A phenylalanine on a strand of the target, a ladderlectin-like protein from Percomorphaceae fish, lay at the heart of this site, where all three binding loops of a nanobody met it. Structures and outcomes here were computed, not measured, so every statement about binding is a prediction.

Target: MIGASKAQEIVCPEGWTRFQGRCYYYNTEALTWPEADANCAGLEASLVSIHSPQEYTFLFQQVPVNGISATWLGGFYLEGEWMWLDGSWFYQGFFAEPSPYNTNPCLSVFSSDGWINYNCNQYFPSFCVKAALSHTGQTE

Starting nanobody: EVQLQASGGGLVQAGGSLRLSCAASRSVGRIFLMGWYRQAPGKQRELVASILLGRPTKYPDSVKGRFAISRDNAENTVYLQMNSLKPEDTAVYYCNTKDVFGDEFWGQGTQVTVSS

Structure prediction before any mutation:
């Protein structure tokens, strides 16, 4: 059977940036971590969970270089464990300058060198992520 | 504010099984940690199982291998499958939630009674 199908175009909404089959949104509005989580959910997305060094590098390149503000990610500490919101494995060894986890249970990025944890009531920009859709509306 | 509704308790013979369920709802925000605790008469309430988003996190040795926690994230409903029940599992079973701020919310208990 001969069927040539074109590679499906991966489409992101206006204002979102594509990387490796996912769409990313940098929200400049400063929100607490729970507010940022709810904001991403309202966009049918999640706070970012990072699965590779390449994804980390890509995301950090999207952060405005001002040296003043962290950016919320989808990592959190609860009941003795760090976890990503998507349930994937969390690697604690990538912390740049960790603070006490129980009082700083929410994950951010500030430096290219790794994670920084903060109190969840701080107000920061955030990253949202969702799967990119094909032109057919199917997720694979 | 989290509302919790637990069900599924009852009387069962030793060696039998029960499945508890607890539906949780929150007006704003995500529900992170859900757990089951139990309290027998004259004893302190103890953790039985916990699950963080969808990953089981803790089982004490007294129930490990016999009890399994699971969660339907779409409905924020947590289940406790209790197999190979023993008379010492007799207790009131409570479900709870805990958020990233450390705030806990508790449901009403459901009685589990295991007869010999």
């Amino acid at each position: 059977m001969i069927g040539a199908s074109k590679a499906q175009e991966i489409v992101c909404p206006e204002g979102w940036t594509r990387f490796q089959g996912r769409c990313y949104y940098y929200n400049t509005e400063a929100l607490t971590w729970p507010e940022a989580d709810a904001n991403c959910a309202g966009l049918e997305a999640s706070l970012v969970s990072i699965h590779s060094p390449q994804e980390y590098t890509f995301l950090f390149q999207q952060v405005p270089v001002n040296g003043i503000s962290a950016t919320w990610l989808g990592g959190f500490y609860l009941e003795g464990e760090w976890m990503w919101l998507d349930g994937s494995w969390f690697y604690q060894g990538f912390f740049a300058e960790p603070s006490p986890y129980n009082t700083n249970p929410c994950l951010s990025v500030f430096s290219s060198d790794g994670w920084i944890n903060y109190n969840c009531n701080q107000y920061f920009p955030s990253f949202c992520v969702k799967a990119a859709l094909s032109h057919t509306g199917q997720t694979e | 504010e989290v509302q919790l509704q637990a069900s599924g308790g009852g009387l069962v013979q030793a060696g039998g099984s029960l499945r508890l369920s607890c539906a949780a709802s929150r007006s704003v925000g995500r529900i992170f940690l859900m757990g089951w605790y139990r309290q027998a008469p004259g004893k302190q309430r103890e953790l039985v199982a916990s699950i963080l988003l969808g990953r089981p996190t803790k089982y004490p040795d007294s129930v490990k291998g016999r009890f399994a926690i699971s969660r339907d994230n779409a409905e924020n409903t947590v289940y406790l499958q209790m197999n190979s029940l023993k008379p010492e599992d007799t207790a009131v079973y409570y479900c709870n939630t805990k958020d990233v701020f450390g705030d806990e919310f508790w449901g009403q208990g459901t009685q589990v009674t295991v007869s010999s």

Numbering runs sequentially along each chain, not by an antibody scheme. That phenylalanine, Phe76, formed a hydrophobic surface with the target's Trp33, Leu78, Met83 and Leu85. Nearby, the binder's Arg30 formed a salt bridge with target Asp37, and its Lys58 and Lys98 did so with target Glu79. Each step was compared with the parent sequence, the best design up to that point.

## Step 1: V100I

Once V100I was introduced, the nanobody became a tighter binder in the prediction, and the mutation was kept. In CDR3, Val100 had touched the target's Trp33, Phe76 and Cys120, while isoleucine touched only Phe76 and Cys120. Its extra carbon may have filled this hydrophobic spot better, though the contacts alone did not explain the gain.

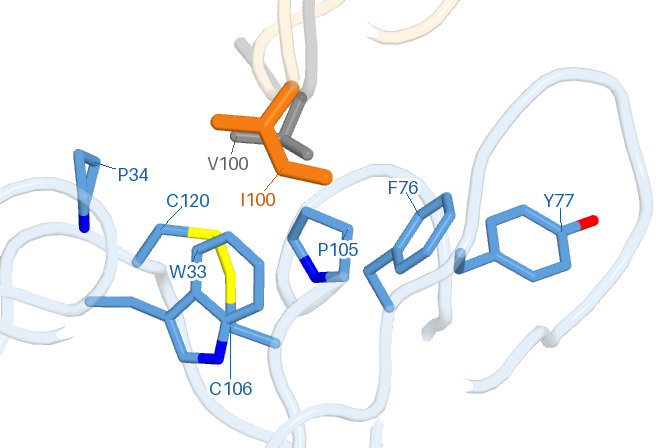
V100I near target Trp33, Phe76 and Cys120, with the old side chain gray, the new one orange and target residues blue. Each close-up shows one of several predicted models, with close polar atoms joined by dashes; the text follows the consensus of the predictions, so the two can differ.

## Step 2: F101Y

Under F101Y, the modelled interface became neither stronger nor weaker, so the parent sequence stayed. Like phenylalanine, tyrosine at this CDR3 position lay against the target's Pro34, Cys120 and Asn121, and it added a hydrogen bond to Asn121. Such bonds often gain little because they replace bonds to water.

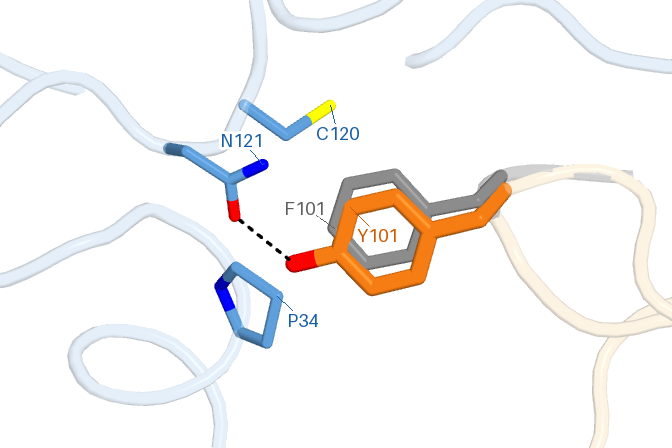
F101Y beside target Pro34, Cys120 and Asn121.

## Step 3: F32L

Owing to F32L, the predicted complex strengthened, and leucine was carried forward. In CDR1, Phe32 had spanned the target's Trp33, Phe76, Leu78 and Leu85, whereas leucine met only Phe76 and Leu78. Meanwhile, the binder's Ile100 gained target Pro105 and Cys106, suggesting that removing the ring let CDR3 settle closer.

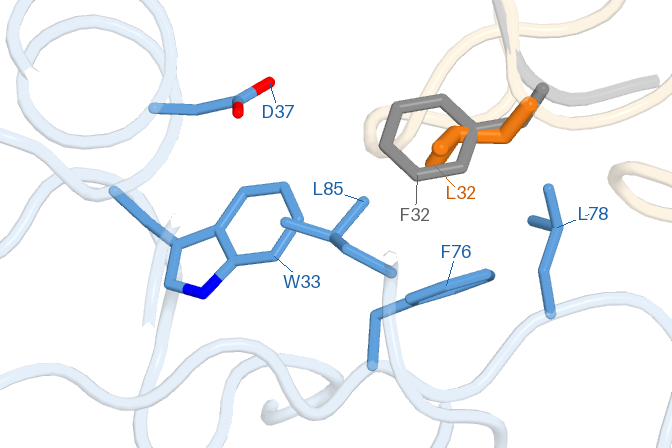
F32L among target Trp33, Phe76, Leu78 and Leu85.

## Step 4: G29I

Relative to the parent sequence, G29I seemed to favor complex formation in the model, and it was retained. Gly29 in CDR1 had made no lasting contact, but isoleucine reached the target's Pro34. Covering that nonpolar ring probably extended the hydrophobic interface.

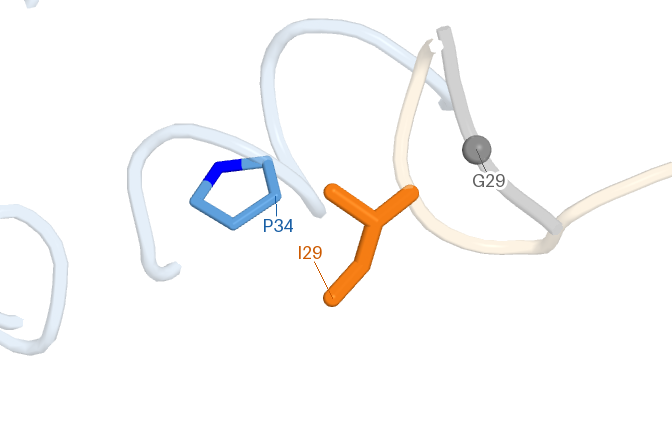
G29I next to target Pro34.

## Step 5: L52H

Once L52H was introduced, the nanobody became a far weaker binder by prediction, and the mutation was dropped. Leu52 in CDR2 had rested on the target's Phe76, Leu78 and Met83. A polar ring may have fitted poorly there, but the variant could not be placed reliably enough to tell.

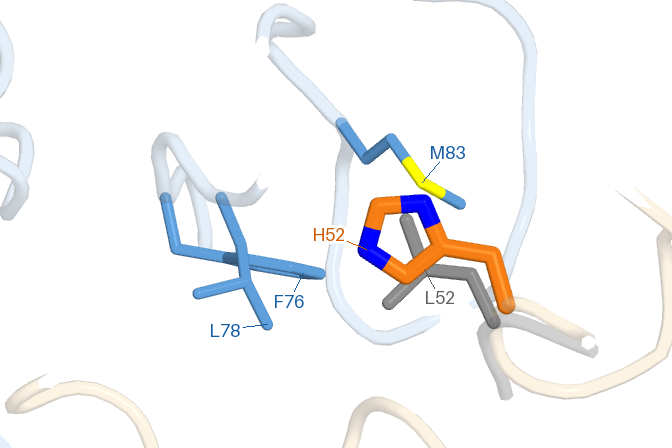
L52H with target Phe76, Leu78 and Met83.

## Step 6: F101Y

Under F101Y, now tried alongside Leu32 and Ile29, the computed interface held about the same strength, and phenylalanine stayed. Tyrosine again preserved the contacts with target Pro34, Cys120 and Asn121 and hydrogen-bonded to Asn121, without evident benefit.

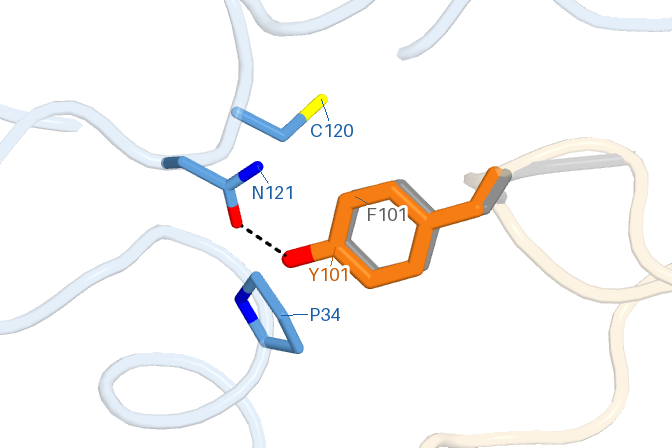
F101Y against target Pro34, Cys120 and Asn121.

## Step 7: L32S/L52Y

Owing to L32S/L52Y, the predicted complex weakened greatly, and both mutations were discarded. Ser32 lost the target's Phe76 and only grazed Leu78. Tyr52 kept target Phe76 and Met83, left Leu78, and reached Leu85 and Gly87, hydrogen-bonding to the Leu85 backbone.

The binder's Ile31 gained target Trp33, Phe76 and Leu85, but its Ile29 lost Pro34 and its Leu53 lost Phe76 and Leu85. Shrinking one central side chain while enlarging another apparently rearranged the interface, though neither could be blamed alone.

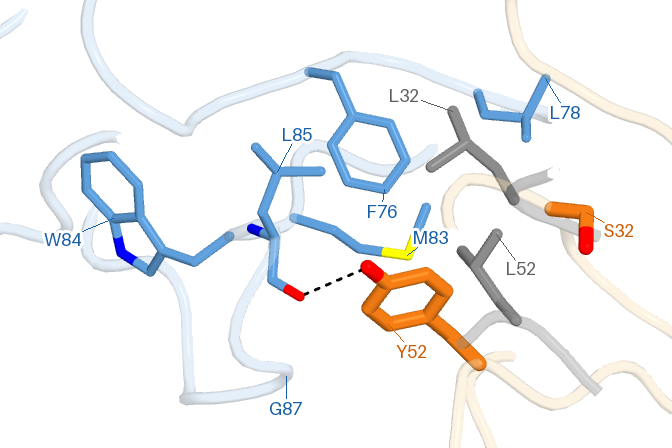
L32S/L52Y around target Phe76, Leu78, Met83, Leu85 and Gly87.

## Step 8: I100L

Relative to the parent sequence, I100L seemed to disfavor the modelled complex, so isoleucine remained. By now the binder's Ile100 touched target Trp33, Phe76, Pro105, Cys106 and Cys120, and leucine traded Cys106 for Leu78. Since valine had also fared less well, the pocket probably preferred isoleucine's combination of length and branching near the backbone.

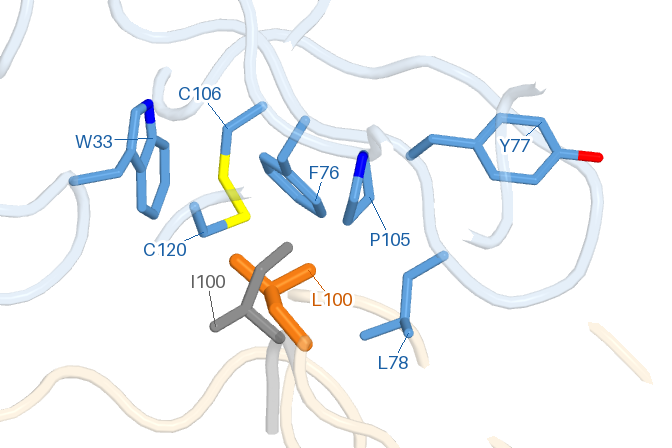
I100L amid target Trp33, Phe76, Leu78, Pro105, Cys106 and Cys120.

## Step 9: F101L

Once F101L was introduced, predicted binding was neither tighter nor weaker, and the parent sequence stood. Leucine held the target's Pro34 but gave up Cys120 and Asn121, which suggested that the ring's longer reach contributed little.

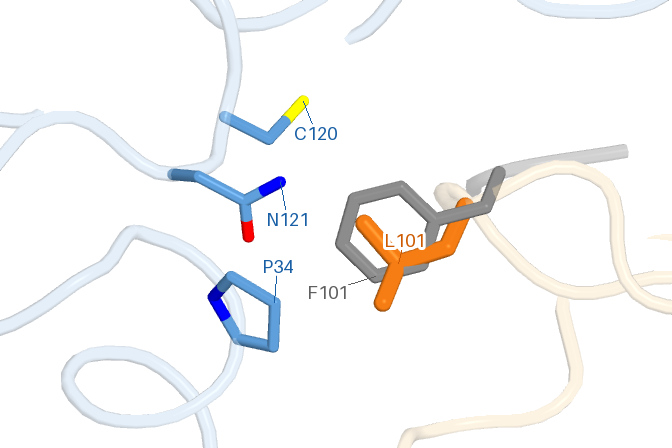
F101L near target Pro34, Cys120 and Asn121.

## Step 10: L33I

Under L33I, the computed interface became weaker, and the mutation was set aside. Leu33 in CDR1 had touched the target's Glu79, and isoleucine touched Leu78 as well. The contacts did not account for the loss.

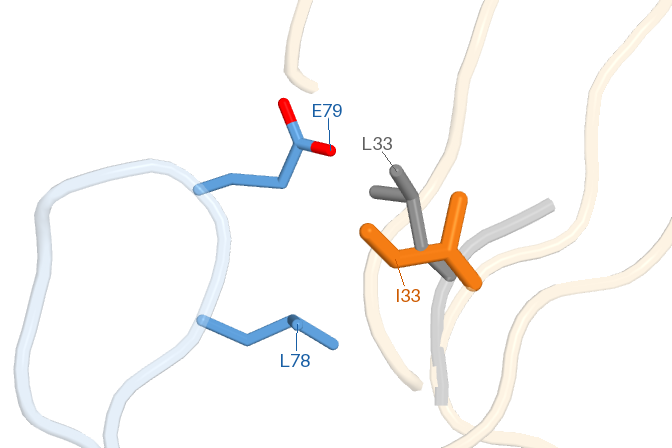
L33I beside target Leu78 and Glu79.

## Step 11: L33H/G102R

Owing to L33H/G102R, the predicted complex strengthened, and both mutations joined the parent sequence. His33 stayed against the target's Glu79, plausibly a better neighbor for a polar ring than for leucine. In CDR3, Gly102 had lacked a stable contact, whereas arginine's long side chain reached target Leu78 and Asn102. Either mutation, or both, could have supplied the gain.

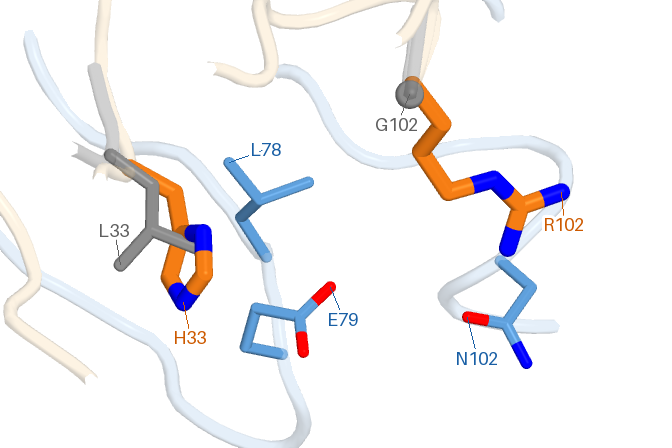
L33H/G102R with target Leu78, Glu79 and Asn102.

## Step 12: L52V

Relative to the parent sequence, L52V was predicted to strongly disfavor complex formation, and it was rejected. Leucine had covered target Phe76, Leu78 and Met83, but the valine variant yielded no dependable binding position, leaving the cause unclear.

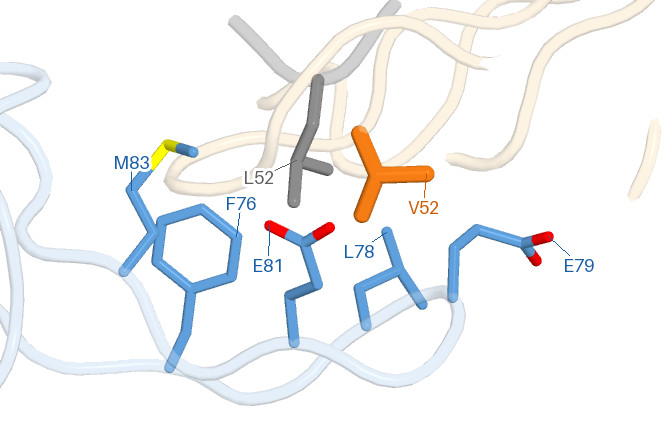
L52V laid onto the earlier design's pose, near target Phe76, Leu78 and Met83.

## Step 13: F101Y

Once F101Y was introduced into the updated parent sequence, expected binding stayed about the same, and it was not kept. Tyrosine retained target Pro34, Cys120 and Asn121 and again hydrogen-bonded to Asn121. Elsewhere, the binder's Arg55 lost touch with target Trp89.

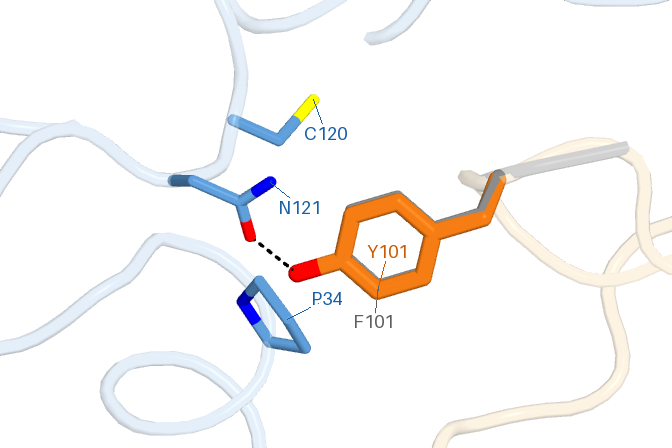
F101Y alongside target Pro34, Cys120 and Asn121.

## Step 14: V28S

Under V28S, the modelled interface grew neither stronger nor weaker, and valine stayed. Neither side chain at this CDR1 position consistently touched the target, which probably explained the indifference.

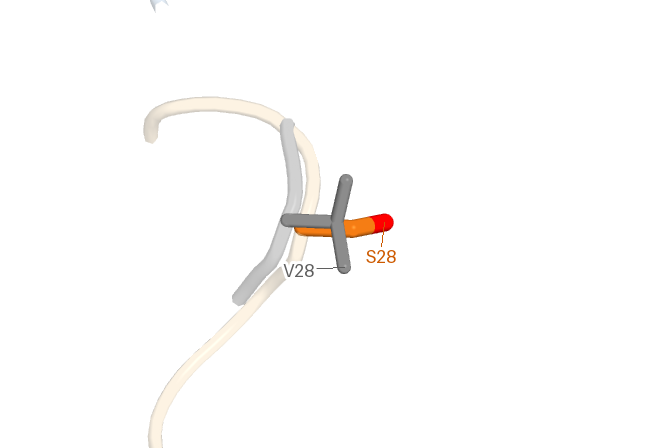
V28S, with no target residue close enough to be drawn.

## Step 15: V28S/L52T/D99N/F101Y

Owing to V28S/L52T/D99N/F101Y, the predicted complex strengthened, and this variant became the parent sequence. Ser28 stayed clear of the target. Thr52 kept target Phe76 and Met83 but released Leu78, which Asn99 in CDR3 only brushed, as aspartate had. Tyr101 kept target Pro34 and Asn121, hydrogen-bonded to the latter and lost Cys120, while the binder's Arg55 lost Trp89.

V28S and F101Y had each been neutral alone, hinting at L52T, D99N or a joint effect. Removing a negative charge may have suited a site containing target Glu79 and Glu81. The contacts did not show why threonine was accommodated when the similarly shaped valine had fared so badly.

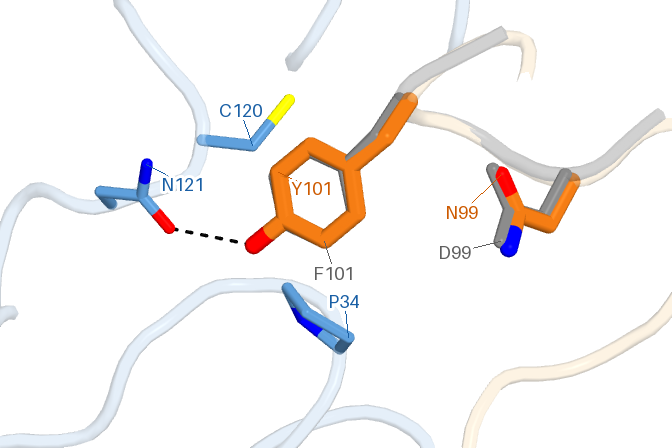
F101Y and D99N, shown with target Pro34, Cys120 and Asn121.

## Step 16: Y101F

Relative to the parent sequence, Y101F seemed to leave computed complex formation unaffected, so tyrosine remained. Phenylalanine kept target Pro34 and Asn121, regained Cys120 and gave up the hydrogen bond. The hydroxyl therefore appeared unnecessary for the preceding gain.

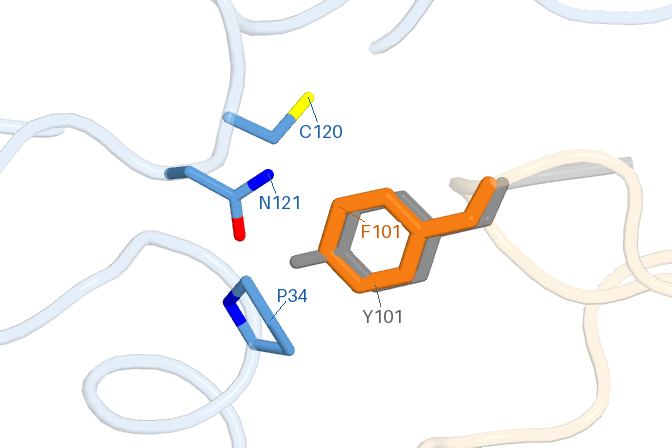
Y101F beside target Pro34, Cys120 and Asn121.

## Step 17: L32I

Once L32I was introduced, the nanobody became a weaker binder in the prediction, and leucine was retained. Isoleucine kept the target's Phe76 and Leu78 and added Trp33. Phenylalanine had also touched Trp33 and fared less well than leucine, so bulk in that direction may have crowded the interface.

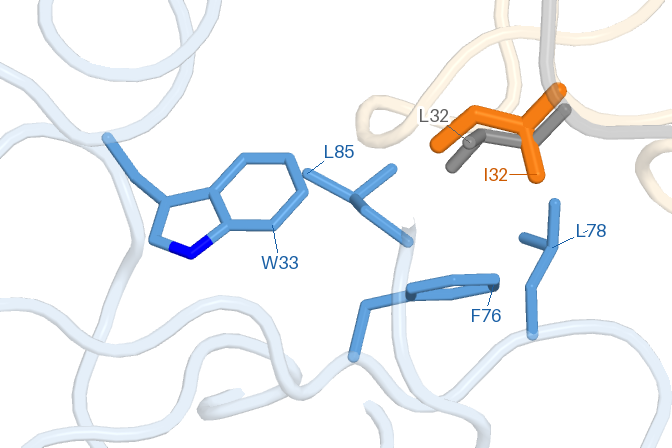
L32I among target Trp33, Phe76, Leu78 and Leu85.

## The resulting design

The best design came from step 15. It had a confidently modelled interface and was predicted to bind far better than the starting nanobody.

Final nanobody: EVQLQASGGGLVQAGGSLRLSCAASRSSIRILHMGWYRQAPGKQRELVASITLGRPTKYPDSVKGRFAISRDNAENTVYLQMNSLKPEDTAVYYCNTKNIYRDEFWGQGTQVTVSS

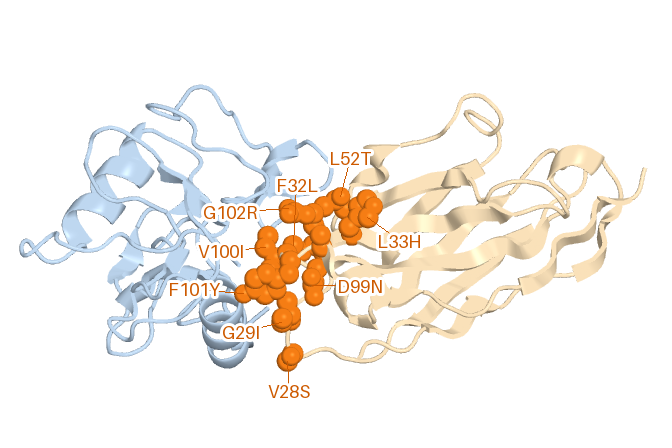
The whole final complex, with the target pale blue, the binder pale orange and side chains that differ from the start as orange spheres.

## What this target wanted

The predictions favored closely fitted, mostly aliphatic side chains around target Phe76: leucine at binder position 32, isoleucine at 100 and the original Leu53. Position 52 took leucine or, with accompanying mutations, threonine. At target Pro34 they favored isoleucine at binder position 29, while 101 accepted phenylalanine, tyrosine or leucine.

The favored rim was polar and largely positive. The binder's Arg30 paired with target Asp37, Lys98 and His33 met Glu79, and Arg55 and Arg102 hydrogen-bonded to the backbones of target Gly87 and Asn102, respectively.

The predictions argued against histidine or valine at binder position 52, Ser32 combined with Tyr52, isoleucine at 32 or 33, and leucine at 100. Side-chain shape appeared to matter more than simply adding contacts.